Designing a minibinder against CheW

The target is the chemotaxis protein CheW from Paracoccaceae: MTDAAPEEVKLLTFCVGAESFCLDIMAVRELRTWSPPTPLPHAPSYLSGVINLRGTILPVLDLAARLGLPSVEATERHVIIVVETASQSAGLVVEAVHAIRPVARDLFEPMPPAARNGSEDCLASLALVGGQMVRVIDVSAILTDRRAFSA

The starting binder is: SEYVLIPAEDEDGDEVTEIFSKEDPKNILEMGELEDGKYYFIRERDGEVIEYIADEEQYNKLKEFFENQ

In silico complex, binder last:
């Protein structure tokens, strides 16, 4: 009951621009070929719009913009990763999805405390995947509106 | 443990890739053959029953994934 030996975490790996990322497959509902979302007026720049997912309206985020990275206009070569938390769902636009990789928990490292600005607020950790340190997305943080606390 | 990615079309004709796991109870309710080299599988999502259309290669991949338990 003391130390739970790390189990493997199954990570979906993908790219945004030249950067590789991953997220826990347990947060992934499905993958979809990109199609143009319906824009929303006055939305944050990272919110590309909404799509109709079988009768449910799903917000679609430009993940590059959400992470503070250079973004490009999406095309049908892009993928929407449909992600889900206990309370929210959204689509994340990425350039390509690569693989599902099992990664032992002891290969995860916390984010460095000095890394701030841009993407750190949306990252859960680093993980060693295939010999490279890859940024692990915090799905809940991605979906959280970072604008001012509402009073 | 094991996951498989299955490209298919959903009921609206949208291109999707469905994710299956032997450990996750997101089960296939039914699978079968259609005409013209097409195949279907049906699963429950969000309390709805959804039919997907796949080609033979993807259907066989999914079938083998579950038959090799």
């Amino acid at each position: 009951m003391t130390d739970a030996a790390p189990e493997e975490v199954k990570l979906l790996t993908f790219c945004v621009g030249a950067e590789s990322f991953c997220l826990d497959i347990m947060a992934v509902r499905e993958l979809r070929t990109w199609s143009p979302p319906t824009p929303l007026p006055h939305a944050p720049s990272y919110l590309s719009g909404v799509i109709n997912l079988r009768g449910t309206i799903l917000p679609v985020l430009d993940l590059a913009a959400r992470l503070g990275l250079p973004s490009v206009e999406a095309t049908e070569r892009h993928v929407i990763i449909v992600v889900e938390t206990a309370s929210q769902s959204a689509g994340l636009v990425v350039e390509a999805v690569h693989a599902i990789r099992p990664v032992a928990r002891d290969l995860f490292e916390p984010m460095p405390p000095a890394a701030r600005n841009g993407s750190e607020d949306c990252l859960a950790s680093l993980a060693l995947v295939g010999g490279q340190m890859v940024r692990v997305i915090d799905v809940s943080a991605i979906l959280t509106d970072r604008r001012a606390f509402s009073a | 443990s094991e996951y498989v990615l299955i490209p298919a079309e959903d009921e609206d004709g949208d291109e999707v890739t469905e994710i299956f796991s032997k450990e996750d109870p997101k089960n296939i309710l039914e699978m079968g053959e259609l005409e013209d080299g097409k195949y279907y599988f049906i699963r429950e999502r969000d309390g709805e029953v959804i039919e997907y259309i796949a080609d033979e290669e993807q259907y066989n991949k999914l079938k083998e994934f579950f038959e090799n338990q």

Nobody has measured binding here; every structure and outcome comes from a prediction model.

Q: Would ordering L5F+Q58N give me a better binder than the starting design?

A: Yes, a better one by prediction. In the binder's first strand, L5 rests only against the target's I100, whereas F5 reaches L12, L31, V97 and A99 as well. Binder I19 shifts from the target's I25 and V28 to L31 and I100, and binder E23 gains a salt bridge with the target's K10. Position 58, in a helix, makes no lasting contact either way. A ring filling a hydrophobic patch is the likely explanation, though the changes are not tested separately. This variant becomes the working design.

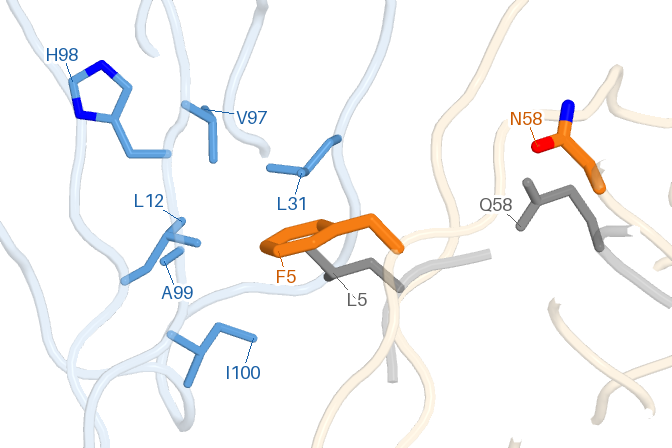
L5F+Q58N near the target's L12, L31, V97, A99 and I100, with old side chains gray, new ones orange and target residues blue. These views use one predicted model apiece and draw its polar contacts as dashes; some don't hold up in repeat predictions, and the text doesn't count them.

Q: Does Y3N+E23R+I50M represent an improvement in predicted binding?

A: No, a large regression. Binder Y3 had lain against the target's K10 and I100, E23 had paired with K10, and I50 had leaned on R54. The binder now docks differently: N3 grazes the target's L31, R23 meets T33, and M50 has no stable partner. Losing a ring and reversing a charge beside K10 could both matter.

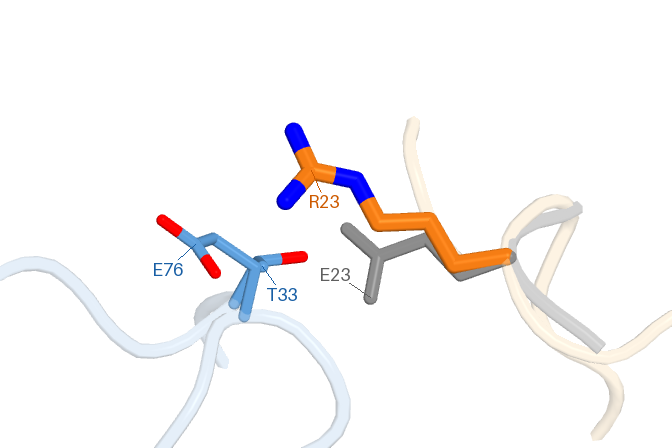
E23R with the target's T33 and E76, the old binder overlaid on the new pose.

Q: I'm curious: is V16R+R45E expected to hold the target more firmly than the working design does?

A: No, far less firmly, and the model finds no convincing placement. V16, in the binder's second strand, had rested on the target's R32, so an arginine there would bring two positive charges together. Binder R45 had lain along the target's R29 and hydrogen-bonded to its backbone, which glutamate is poorly equipped to do. Either change could be responsible.

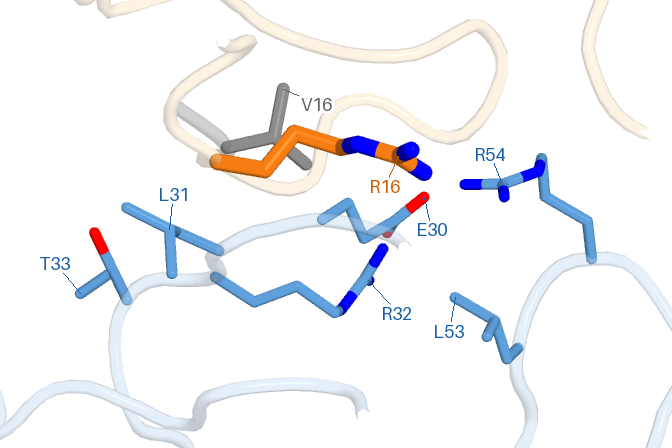
V16R near the target's E30, R32 and R54, the variant overlaid on the earlier pose.

Q: Does T17W make the binder stick better in the model?

A: No, it makes predicted binding much worse. Binder T17 touches the target's L31 and pairs with it backbone to backbone. W17 preserves this and spreads onto R32 and T33, but binder F5 loses the target's V97 and A99, and binder I19 loses L31. The bulky ring seems to gain its contacts by disturbing the hydrophobic cluster next door.

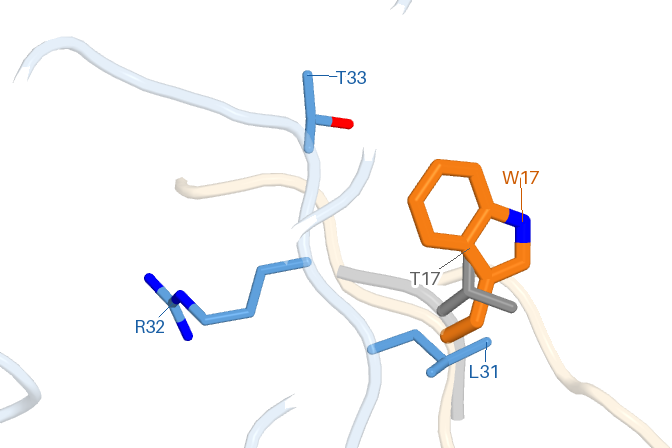
T17W beside the target's L31, R32 and T33.

Q: Would ordering V16W+D46K get me a better binder?

A: No, a far worse one is predicted, with no reliable docking. Binder D46, in a loop, had sat near the target's like-charged E84, so lysine looks chemically reasonable there. Tryptophan may be too large for the place V16 occupies against the target's R32, but this pair cannot settle the blame.

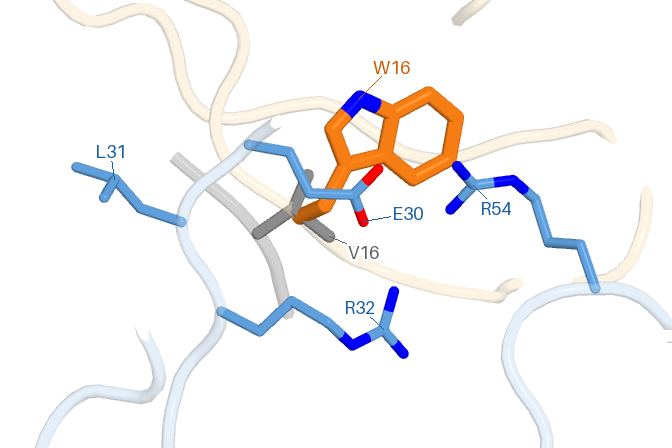
V16W among the target's E30, L31, R32 and R54.

Q: Is D14H a predicted improvement?

A: No; modelled binding is about the same. Binder D14 forms a salt bridge with the target's R32, while H14 hydrogen-bonds to that arginine and lies against it. Binder D10 also comes near the target's like-charged E30. One useful interaction apparently substitutes for another, and the working design keeps D14.

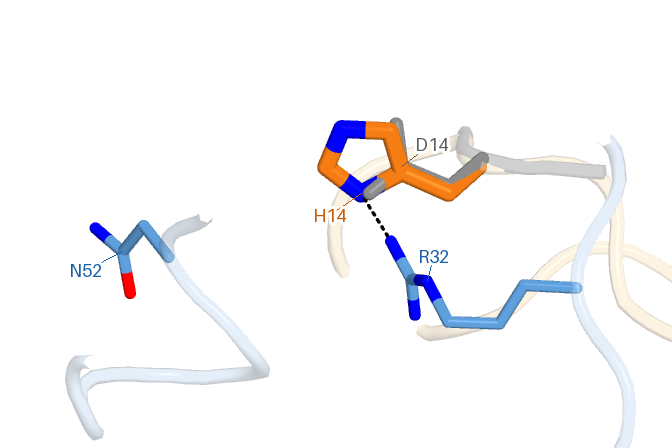
D14H beside the target's R32 and N52.

Q: Should we expect F5I+V16M to leave the target more firmly bound?

A: No, much less firmly, and the model cannot place the binder with confidence. Isoleucine probably cannot span the target's L12, L31, V97, A99 and I100 as the F5 ring does. Methionine also replaces the compact V16 with a long, flexible chain beside the target's R32. Staying hydrophobic is not enough for this pair.

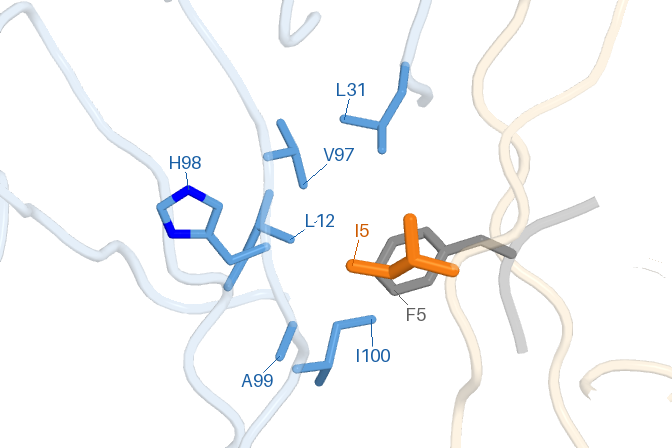
F5I facing the target's L12, L31, V97, A99 and I100.

Q: Does Y3Q help the binder stick?

A: No, predicted binding gets much worse. Binder Y3 leaves the target's K10 and I100 behind, and in a different binding arrangement Q3 touches L31 and hydrogen-bonds to T33. This single change suggests that the tyrosine helps fix the binder's position, its broad ring covering hydrocarbon surface that a slim amide cannot.

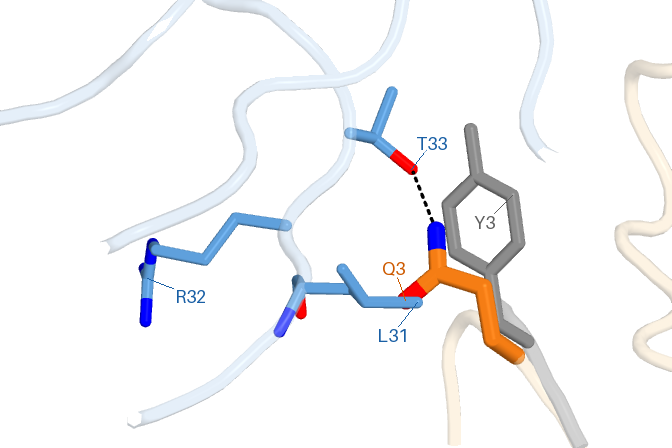
Y3Q with the target's L31, R32 and T33, the old binder overlaid on the new pose.

Q: If I ordered D12L+D14W, would I have a better binder?

A: No, a much worse one by prediction, with no trustworthy complex. Binder D12, in a loop, only brushes the target's R54, while D14 pairs with R32. Histidine was tolerated at 14, so that salt bridge alone is an unlikely explanation. Tryptophan's bulk, or removing two acids beside these arginines at once, may be the trouble.

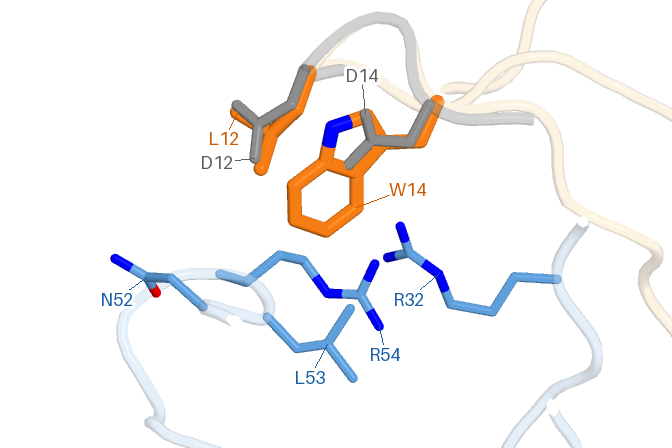
D12L+D14W near the target's R32, N52, L53 and R54.

Q: Does E11A+E48F improve on the working design?

A: No, the prediction is a large regression, and the docking becomes uncertain. Binder E11 makes only glancing contact with the target's R54, but E48, in the fifth strand, forms salt bridges with both R29 and R54. Phenylalanine can supply neither, which makes E48F the stronger suspect, though it is not tested alone.

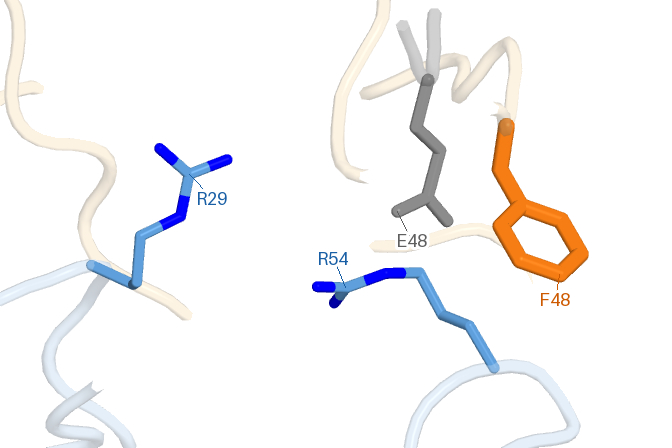
E48F beside the target's R29 and R54.

Q: I wonder whether D10M binds the target more firmly. What does the model say?

A: No, far less firmly. D10, in the binder's first strand, forms salt bridges with the target's R32 and R54. M10 merely rests against R54, and binder I50 loses its contact with that residue. Two like-charge encounters elsewhere disappear without rescuing the design. An acid that engages both arginines appears to be worth much more than a greasy contact.

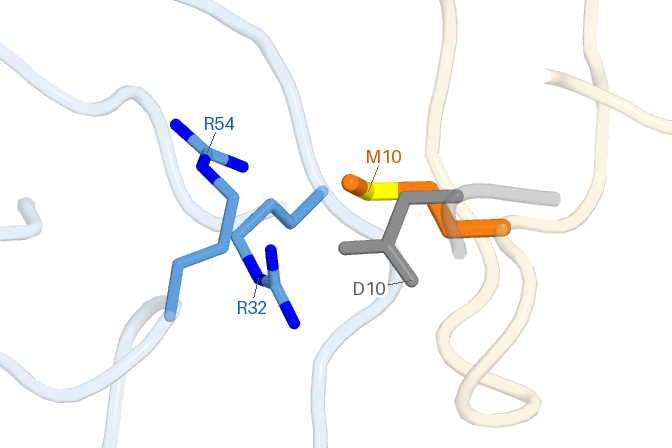
D10M beside the target's R32 and R54.

Q: Does E15N make the binder stick better?

A: No, it makes predicted binding worse. Binder E15 holds the target's T33 through both backbone pairing and a further hydrogen bond, and N15 keeps only the pairing. That is the one visible difference, though it need not be the cause: asparagine is also generally less comfortable in a strand.

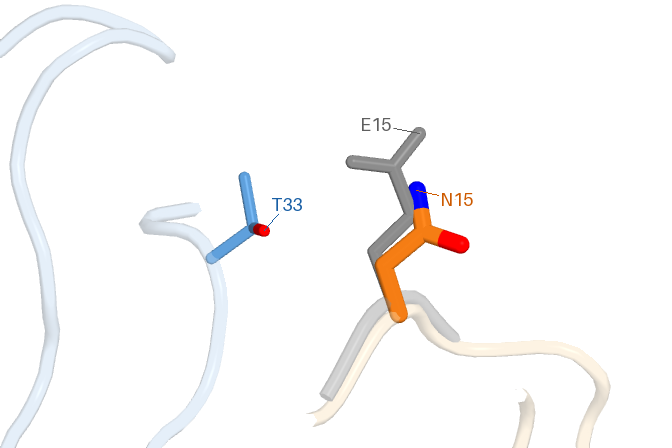
E15N beside the target's T33.

Q: Would I19R be a better binder to order?

A: No, it is predicted to be far worse, and no dependable placement emerges. I19, in the binder's second strand, nestles against the target's L31 and I100, which binder F5 also touches. Arginine would push a charge into this hydrophobic cluster, where it probably loses water without finding a partner.

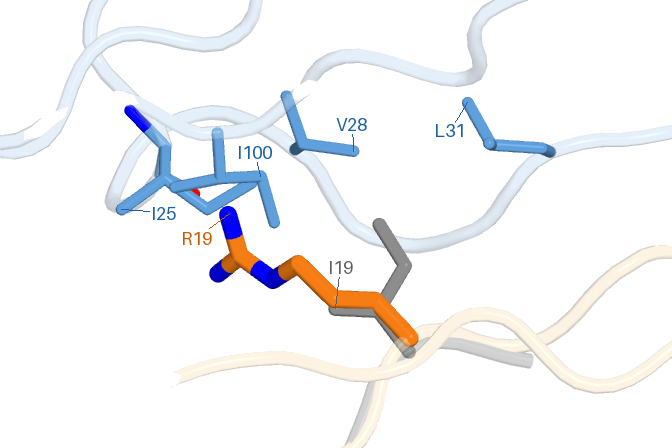
I19R near the target's I25, V28, L31 and I100, the variant overlaid on the earlier pose.

Q: Does E18Q represent an improvement in binding?

A: Yes, a predicted improvement. Binder E18 sits close to the target's E30, acid against acid. Glutamine has nearly the same shape but no charge, and it hydrogen-bonds to E30. Turning repulsion into attraction seems to outweigh two lost contacts, binder F5 with the target's V97 and binder I19 with I100. E18Q joins the working design.

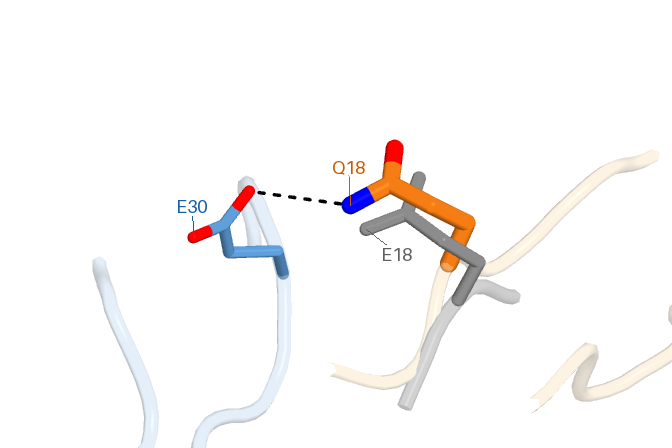
E18Q beside the target's E30.

Q: And V16W+R45V, is it expected to grip the target more firmly?

A: No, far less firmly. The binder settles in another orientation: W16 lies on the target's A99, R101, V129 and G130 where V16 had R32, and V45 touches H98 where R45 had R29. Every variant that enlarges V16 has fared badly, which suggests limited room, but each also carries a second change.

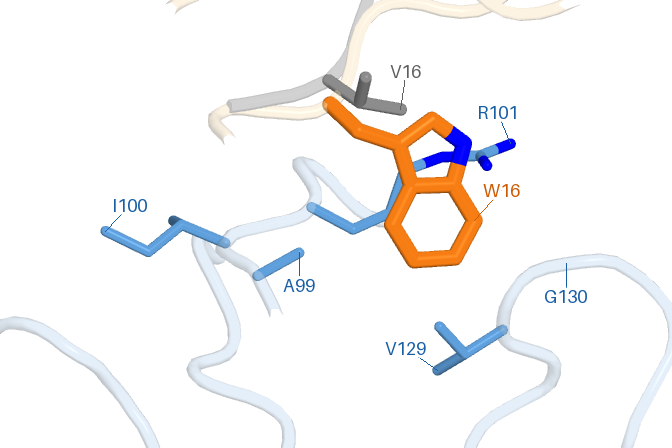
V16W with the target's A99, R101, V129 and G130, the old binder overlaid on the new pose.

Q: Does E15K+P25Y make the binder stick better?

A: Yes, it improves predicted binding. Binder K15 keeps the backbone pairing with the target's T33 and drops the extra hydrogen bond, just as N15 did, so that bond is not essential. Position 25, in a binder helix, stays clear of the target, while binder E2 gains a salt bridge with the target's K10. The contacts do not clearly explain the gain or say which change earns it. Both enter the working design.

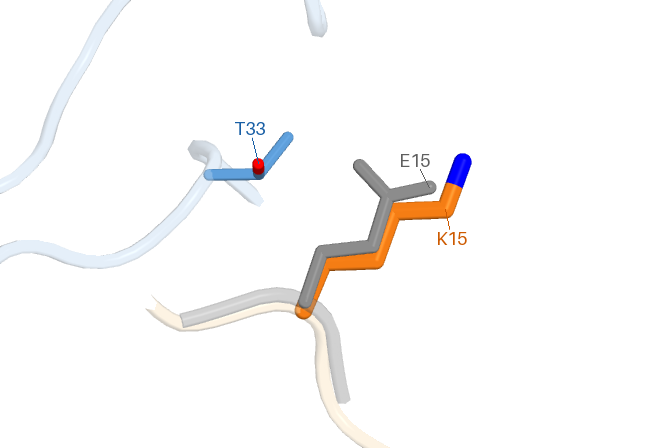
E15K beside the target's T33.

Q: Would ordering E11W+D46M give me a better binder than I have now?

A: No, a worse one is predicted. Binder E11 by now lies against the target's R54, and W11 does too. M46 ends the like-charge encounter between D46 and the target's E84 and touches R29. These contacts do not account for the decline, although giving up two acids near the target's arginines may contribute.

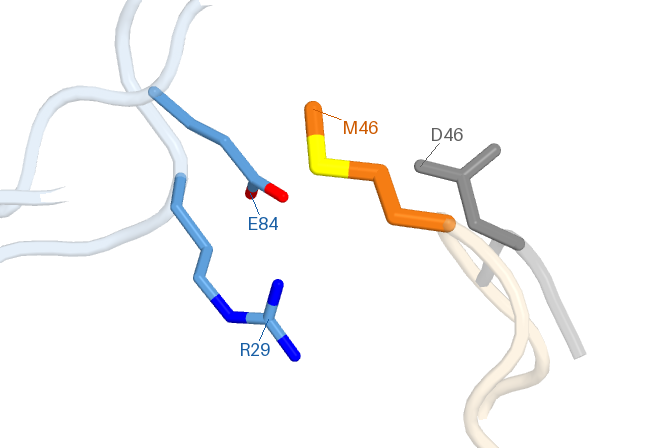
D46M near the target's R29 and E84.

Q: Is D46K+I50T+E51R an improvement?

A: Yes, the model predicts an improvement. Binder K46 forms a salt bridge with the target's E84, which D46 had faced with like charge, and binder R45 now pairs with E84 too. T50 touches the target's R54 as I50 did, and position 51 has no lasting contact before or after. Binder E11 loses the target's R54, and R45 loses its bond to the R29 backbone. Charge matching at E84 is the plausible gain, though it is not isolated, and it makes V16W the likelier culprit in V16W+D46K. All three changes are kept.

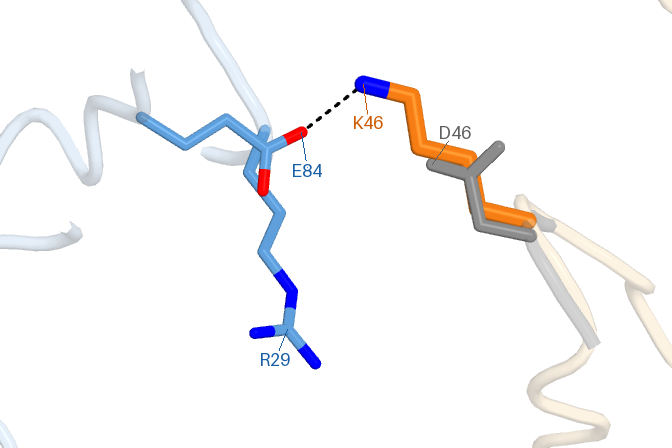
D46K near the target's R29 and E84.

This last variant is the best overall, predicted to bind far better than the start, with a confidently modelled interface. It carries L5F+E15K+E18Q+P25Y+D46K+I50T+E51R+Q58N, and its sequence is: SEYVFIPAEDEDGDKVTQIFSKEDYKNILEMGELEDGKYYFIRERKGEVTRYIADEENYNKLKEFFENQ

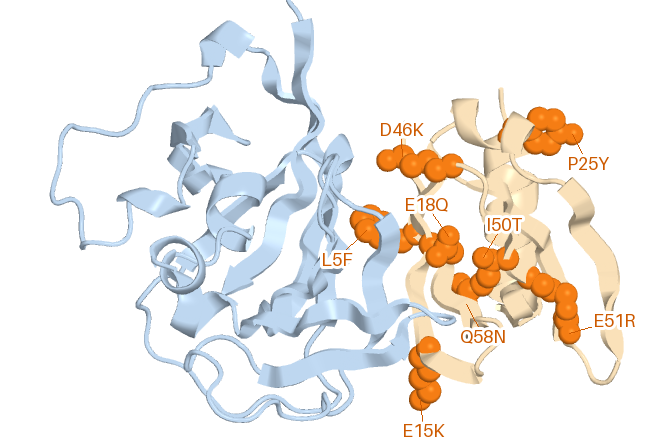
The final complex, with the target pale blue, the binder pale orange and the side chains that differ from the start as orange spheres.

So what does CheW want? The predictions favor a binder strand that pairs, through positions 15 and 17, with the backbone of the target's T33 and L31, keeping compact side chains at 16 and 17. Beside it they favor aromatic rings at binder positions 3 and 5 and a hydrophobic residue at 19, together covering the target's L12, I25, L31, A99 and I100.

Around that core, they favor matched polar partners: an acid at binder position 10 for the target's R32 and R54, aspartate or histidine at 14 for R32, and a neutral amide at 18 for E30. With less direct evidence, they also favor an acid at 48 for the target's R29 and positive side chains at 45 and 46 for E84. They disfavor bulk in the middle of the paired strand, a charge in the hydrophobic cluster, a slim polar residue in place of binder Y3, and trading the acids that bridge the target's arginines for hydrophobic side chains.